Interviewer: The target is a bacterial DUF433 domain-containing protein: MRTARQTYRTSYPHIIKVDGVCGGQAIIKGTRIAVWHLVGYYYRVGMSVEDIVAEWGYLTPAQVFSALAYYHDHKAEIDAVREQNSYEHWQQEYAHAA

The starting binder is a nanobody, numbered sequentially along its chain: EVQLVESGGGLVQAGGSLRLSCAASGSISRILKMGWYRQAPGKQRVVVASITSRGFTKYSNSVKGRFTISRDNAKNTVYLQMNSLKPEDTAVYYCWLVNVNLNYYWGQGTQVTVSS

Co-folded model of the target and the binder:
């Protein structure tokens, strides 16, 4: 039985998975920031890459772009995580939100 | 445990102006974006305007040039200046916010009624 965290590389050098970190989700290497967070910031909140780097000053544009690229190669994986971890009061109060 | 309280609604004649305010309080993680949506009787909710923590704004086409969103980050407060109001702007206006955890919150709304 292993007592140390297992790290799983991806085809994206900045993007890894680590057992016990963010539930084993894809994260930016060396952080606890999950790809699904960055996807949400970019696509749902509407933040630019510049905005994200400004809010998270230890991230680089390369890391943010890598997370977005990973998402587009792994949409089913990341969309499933977003659905499980998202809470949308907006969508639960309808008639149909615009 | 986040509370949003809207104010500034009321009755106004067409061509008039109102300024809505919305203050967020409670146990607030860092706010990334705040905004407004509205719902007229029997209609679907529509997004009106939004503003990010860095001040980037977005407006629906129906309000561009007439409405201006702004925020005071120190007060966790968002404002909507509504000019050149039309009867079609009659609705309940709700503010909302999203934080760094991608949690969304919204208030109970404030009525805006524009008479001709």
């Amino acid at each position: 039985m292993r007592t140390a965290r297992q790290t799983y590389r991806t085809s994206y050098p900045h993007i890894i998975k680590v057992d016990g970190v963010c539930g084993g989700q894809a994260i930016i290497k060396g952080t606890r920031i999950a790809v699904w967070h960055l996807v949400g910031y970019y696509y749902r909140v509407g933040m630019s890459v510049e905005d994200i780097v400004a809010e998270w000053g230890y991230l680089t544009p390369a890391q943010v772009f890598s997370a977005l690229a990973y998402y587009h190669d792994h949409k089913a994986e990341i969309d499933a995580v977003r659905e499980q971890n998202s809470y949308e009061h907006w969508q639960q109060e309808y008639a149909h939100a615009a | 445990e986040v509370q949003l309280v809207e104010s500034g609604g009321g009755l106004v004649q067409a061509g008039g102006s109102l300024r809505l305010s919305c203050a967020a309080s409670g146990s607030i993680s860092r706010i990334l974006k705040m905004g407004w949506y509205r719902q007229a009787p029997g209609k679907q909710r529509v997004v009106v305007a939004s503003i990010t923590s860095r001040g980037f704004t977005k407006y629906s086409n129906s309000v561009k040039g007439r409405f201006t969103i702004s925020r005071d980050n120190a007060k966790n407060t968002v404002y909507l200046q509504m000019n050149s109001l039309k009867p079609e702007d009659t609705a309940v206006y709700y503010c909302w916010l999203v934080n760094v955890n991608l949690n969304y919150y919204w208030g109970q709304g404030t009525q805006v009624t524009v008479s001709s």

Designer: All structures and binding outcomes here come from computation, not measurement.

Interviewer: Which is predicted to bind more strongly, the binder with Y104R in CDR3 or the starting baseline?

Designer: Neither; they look equivalent. Tyr104 rests against the target's Arg44. In a shifted pose, arginine hydrogen-bonds to the backbones of Arg44 and His89, but brings its positive charge near Arg44's, which may cancel the benefit. Tyrosine stays.

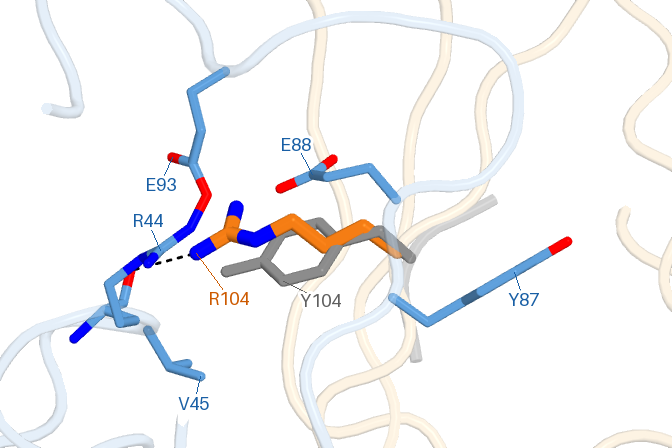
Y104R near the target's Arg44, Val45 and Tyr87, with the old side chain gray, the new one orange and target residues blue. The close-ups each come from a single predicted structure, whose polar contacts are dashed; the text goes by what most predictions agree on, which may be fewer bonds.

Interviewer: How does S53R, in CDR2, compare with the baseline in predicted affinity?

Designer: It outperforms it. Ser53 hydrogen-bonds to the target's Glu55, whereas arginine forms a salt bridge there. The charge pairing seems to outweigh a lost hydrogen bond from the binder's Arg30 to Glu55's backbone. S53R is carried forward.

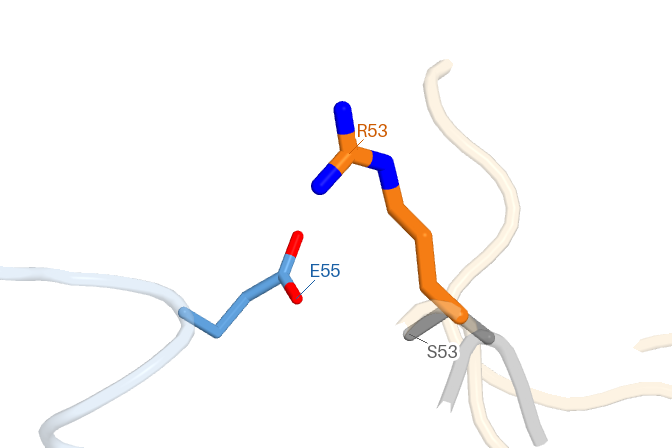
S53R beside the target's Glu55.

Interviewer: Does R54K, next door, increase predicted binding, decrease it or leave it unchanged?

Designer: It increases it. Arg54 lies against the target's Ala54, while lysine reaches Glu55 as well. The pose shifts, bringing the binder's Phe56 against the target's Glu50 and parting its Val100 from the target's Trp56. The slimmer positive side chain may fit this acidic patch better. R54K joins the baseline.

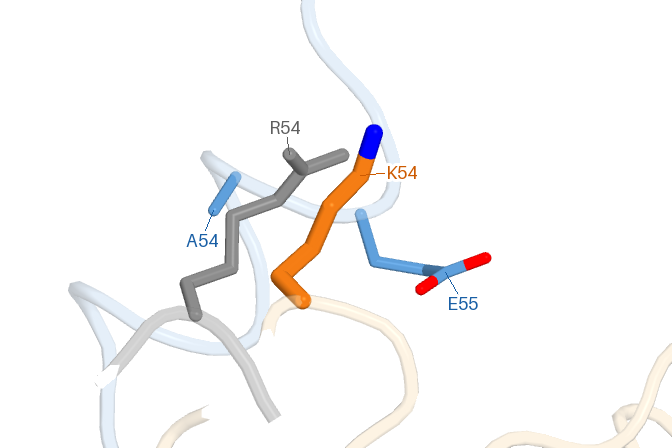
R54K with the target's Ala54 and Glu55.

Interviewer: Take F56D in CDR2 with L102R in CDR3. Which ranks higher, variant or baseline?

Designer: The baseline is predicted to bind far more strongly, and the variant has no reliable placement. Phe56 lies against the target's Glu50, Asp51 and Ala54, where aspartate could be repelled. Leu102 nestles against the target's helical Trp36, His37, Gly40 and Tyr41, where a charge could be costly to bury. Either change could be responsible.

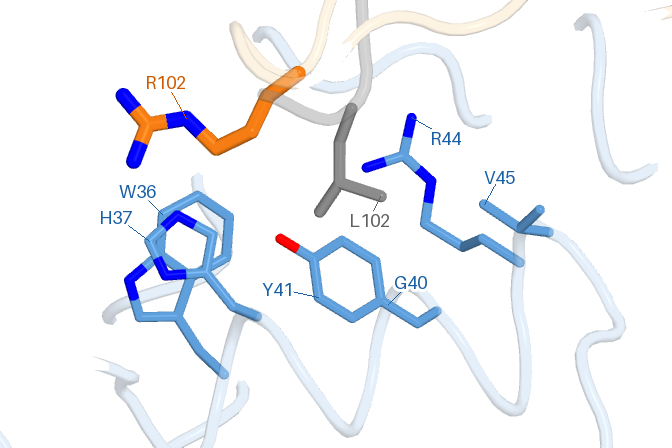
L102R near the target's Trp36, His37, Gly40 and Tyr41, with the variant laid onto the baseline's pose.

Interviewer: How does F56R alone compare?

Designer: Its predicted affinity closely matches the baseline's. Arginine makes a salt bridge with the target's Asp51 but gives up the ring's contacts with Glu50 and Ala54. As the pose moves, the binder's Lys54 leaves Glu55 and its Tyr104 leaves Trp90. It looks like an even trade, and Phe56 stays.

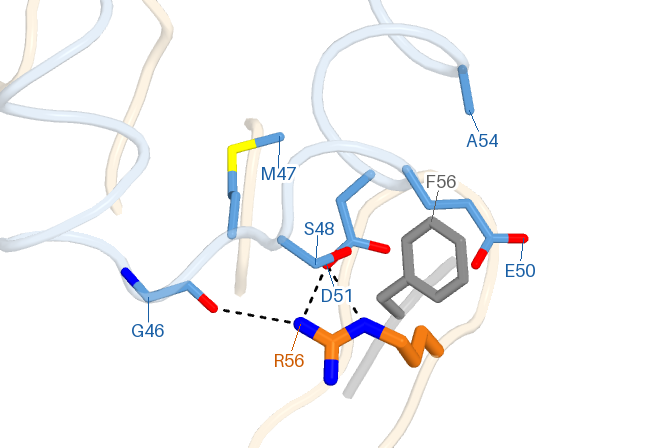
F56R near the target's Glu50, Asp51 and Ala54.

Interviewer: How would you classify the effect of L32G, in CDR1?

Designer: Predicted binding is sharply decreased. Leu32 sits among the target's Tyr41, Met47, Glu55 and Trp56, a largely hydrophobic cluster. With glycine, no dependable pose emerges. Removing the side chain probably leaves a hollow and may loosen the loop too.

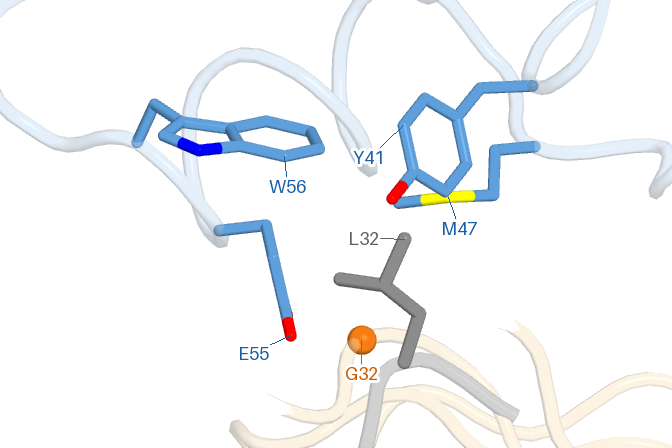
L32G with the target's Tyr41, Met47, Glu55 and Trp56.

Interviewer: Between the baseline and L32E with K33A, which binds more strongly?

Designer: The baseline, by a wide predicted margin; the variant cannot be placed with confidence. Glutamate would put a negative charge in that hydrophobic cluster, near the target's Glu55. Lys33 touches the target's Val45 and hydrogen-bonds to its backbone, a bond alanine's side chain cannot make. The pair doesn't reveal what each costs.

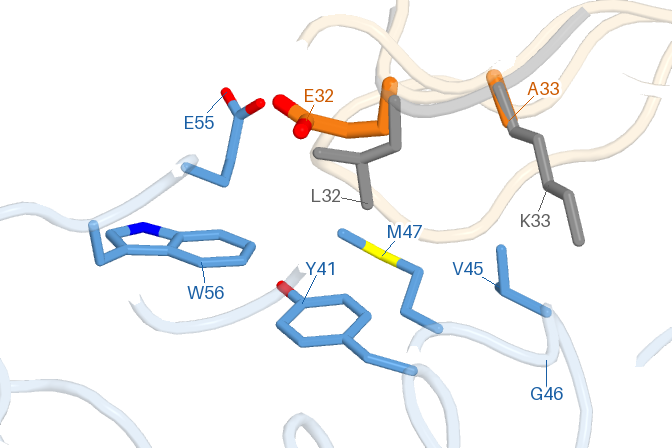
L32E and K33A near the target's Tyr41, Val45 and Glu55, with the variant laid onto the baseline's pose.

Interviewer: How does V100L, in CDR3, measure up?

Designer: It falls short of the baseline in predicted affinity. Both residues hydrogen-bond through their backbone to the target's Tyr41, and leucine adds contact with the target's Trp56. Elsewhere, the binder's Phe56 loses Glu50. These contacts don't clearly explain the drop, but touching more of the target is no guarantee of a gain. Valine stays.

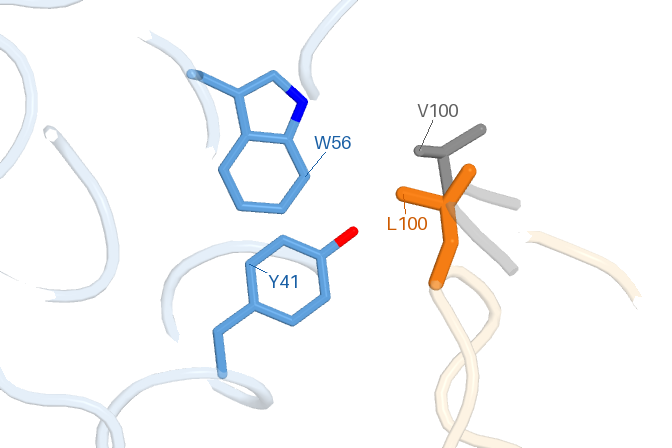
V100L with the target's Tyr41 and Trp56.

Interviewer: What is the effect of F56Y with Y59G, both in CDR2?

Designer: Predicted binding is decreased. Where Phe56 sits firmly against the target's Glu50, Asp51 and Ala54, tyrosine only grazes the latter two, and the binder's Tyr104 loses Trp90. Position 59 has no lasting target contact either way, though glycine could destabilize the binder locally. The two effects can't be separated.

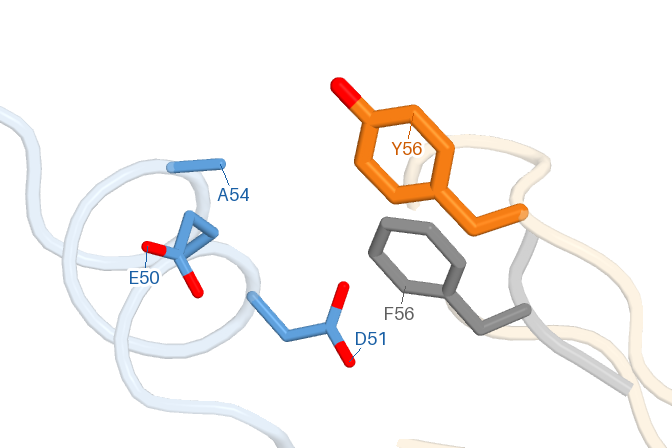
F56Y near the target's Glu50, Asp51 and Ala54.

Interviewer: Rank R30S, in CDR1, against the baseline.

Designer: The baseline is predicted to be much stronger. Arg30 lies along the target's Glu55 and forms a salt bridge with it. Short, neutral serine makes no stable contact, the pose shifts, and the binder's Phe56 comes off Glu50. That suggests Arg30 is an anchor, even with Arg53 also engaging Glu55.

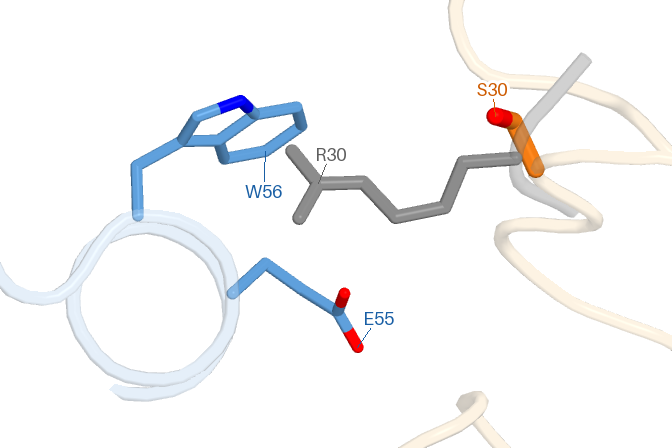
R30S with the target's Glu55 and Trp56.

Interviewer: How does Y104L compare in affinity?

Designer: It is predicted to fall short. In this baseline, Tyr104 hydrogen-bonds to the backbone of the target's Arg44 and leans on Trp90. Leucine loses both and only brushes Tyr87. Since arginine was tolerated here earlier, the position may need reach more than an aromatic ring.

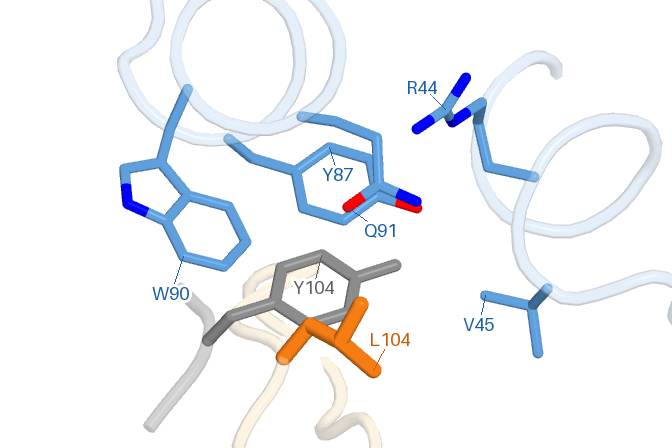
Y104L near the target's Arg44, Tyr87 and Trp90.

Interviewer: And R53Q: increased, decreased or unchanged?

Designer: Greatly decreased, according to the prediction. Arg53 presses against the target's Glu55 and pairs with its charge, while glutamine hardly reaches it. The binder's Arg30 regains its hydrogen bond to Glu55's backbone, but Phe56 loses Glu50. With serine and glutamine both trailing arginine, positive charge is probably what counts here.

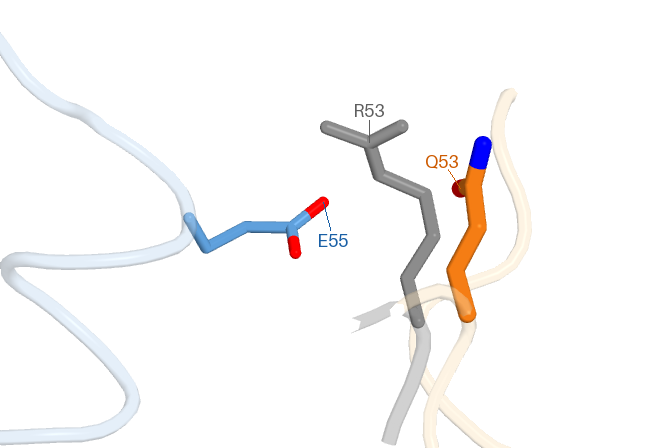
R53Q beside the target's Glu55.

Interviewer: Which is stronger, the baseline or L32I combined with F56R?

Designer: The variant is predicted to be stronger. Ile32 keeps leucine's contacts with the target's Tyr41, Glu55 and Trp56 but drops Met47, and Arg56 again trades the ring's broader contact for a salt bridge with Asp51. F56R alone made little difference, so L32I appears to tip the balance, though it may depend on Arg56. The contacts don't show why isoleucine would help. Both changes enter the baseline.

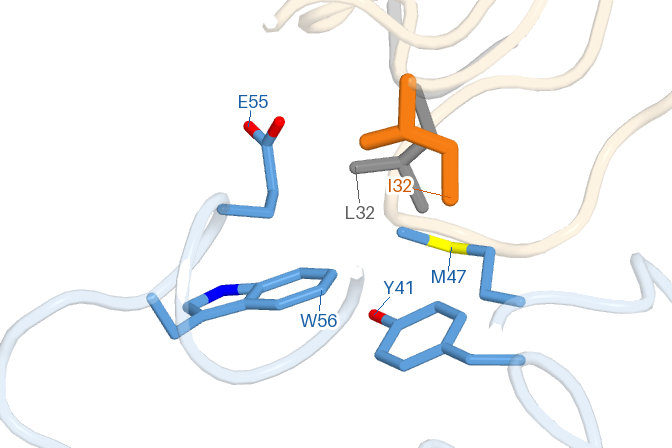
L32I with the target's Tyr41, Met47, Glu55 and Trp56.

Interviewer: How does Y104W compare with that baseline?

Designer: The two match closely in predicted affinity. Tyr104 now contacts the target's Arg44 and Trp90; tryptophan, in a shifted pose, keeps Arg44 and exchanges Trp90 for Val45. That fits the idea that a long or large side chain able to reach Arg44 is enough. Tyrosine stays.

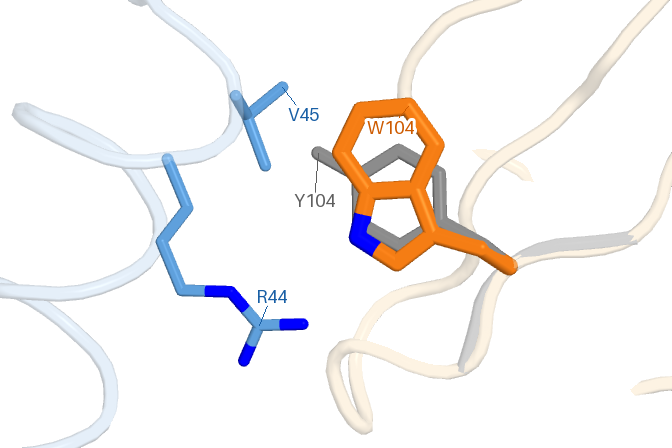
Y104W by the target's Arg44 and Val45, with the old binder laid onto the new pose.

Interviewer: How would you classify N103R, in CDR3?

Designer: Predicted binding is essentially unchanged. Asn103 has no consistent target contact, while arginine extends to the target's Tyr87. That contact is probably too peripheral to matter much, and asparagine is retained.

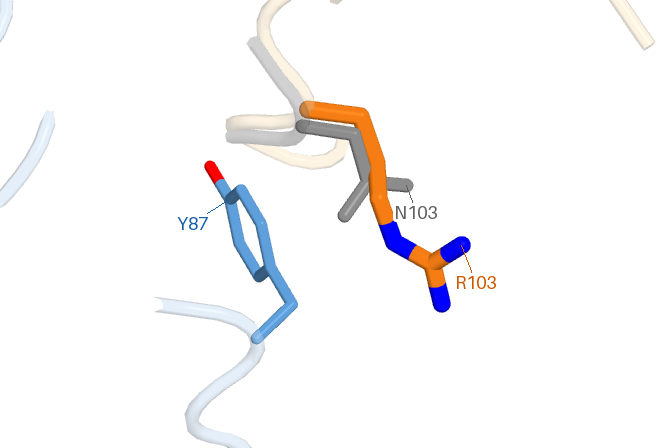
N103R near the target's Tyr87.

Interviewer: Rank K54W with L102W against the baseline.

Designer: The baseline is predicted to bind far more strongly, and the variant finds no convincing pose. At 54, tryptophan removes a positive charge beside the target's Ala54 and Glu55. At 102, it may be too bulky for leucine's seat against Trp36, His37, Gly40 and Tyr41. Neither change is tested alone, so the cause remains open.

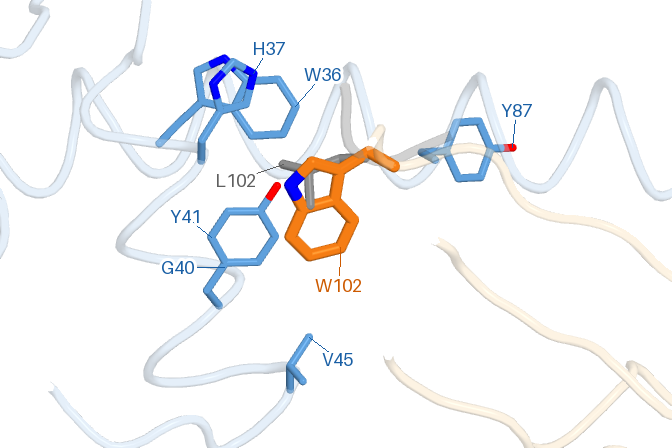
L102W near the target's Trp36, His37, Gly40 and Tyr41.

Interviewer: Which design comes out best overall?

Designer: The one carrying L32I, S53R, R54K and F56R, which has a confident modelled interface and is predicted to bind far better than the start. Its sequence is: EVQLVESGGGLVQAGGSLRLSCAASGSISRIIKMGWYRQAPGKQRVVVASITRKGRTKYSNSVKGRFTISRDNAKNTVYLQMNSLKPEDTAVYYCWLVNVNLNYYWGQGTQVTVSS

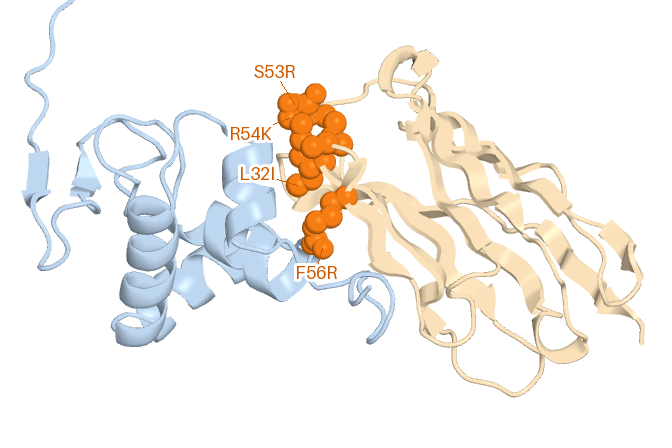
The final complex, with the target pale blue, the binder pale orange and side chains that differ from the start as orange spheres.

Interviewer: What does this target want from a binder?

Designer: The predictions favor positive charge facing the target's acidic helix. The binder's Arg30 and Arg53 both pair with Glu55, and neutral replacements at either are very costly. Lysine is preferred to arginine at 54. At 56, arginine pairing with Asp51 does about as well as phenylalanine when changed alone.

They also favor medium-sized hydrophobic side chains around the target's Tyr41: isoleucine or leucine at 32, valine over leucine at 100, and leucine at 102, although its replacements appear only in paired changes. Binder position 104 suits tyrosine or another side chain that reaches Arg44, while 103 seems tolerant. The binder's Lys33 and Val98 against Val45, and its Trp106 against Trp90, add support in the model, but their individual worth is untested.

The predictions argue against stripping the side chain from 32, shortening 104 to leucine or neutralizing the arginines at Glu55. More tentatively, they discourage acidic residues at 32 or 56, and charge or extra bulk at 102.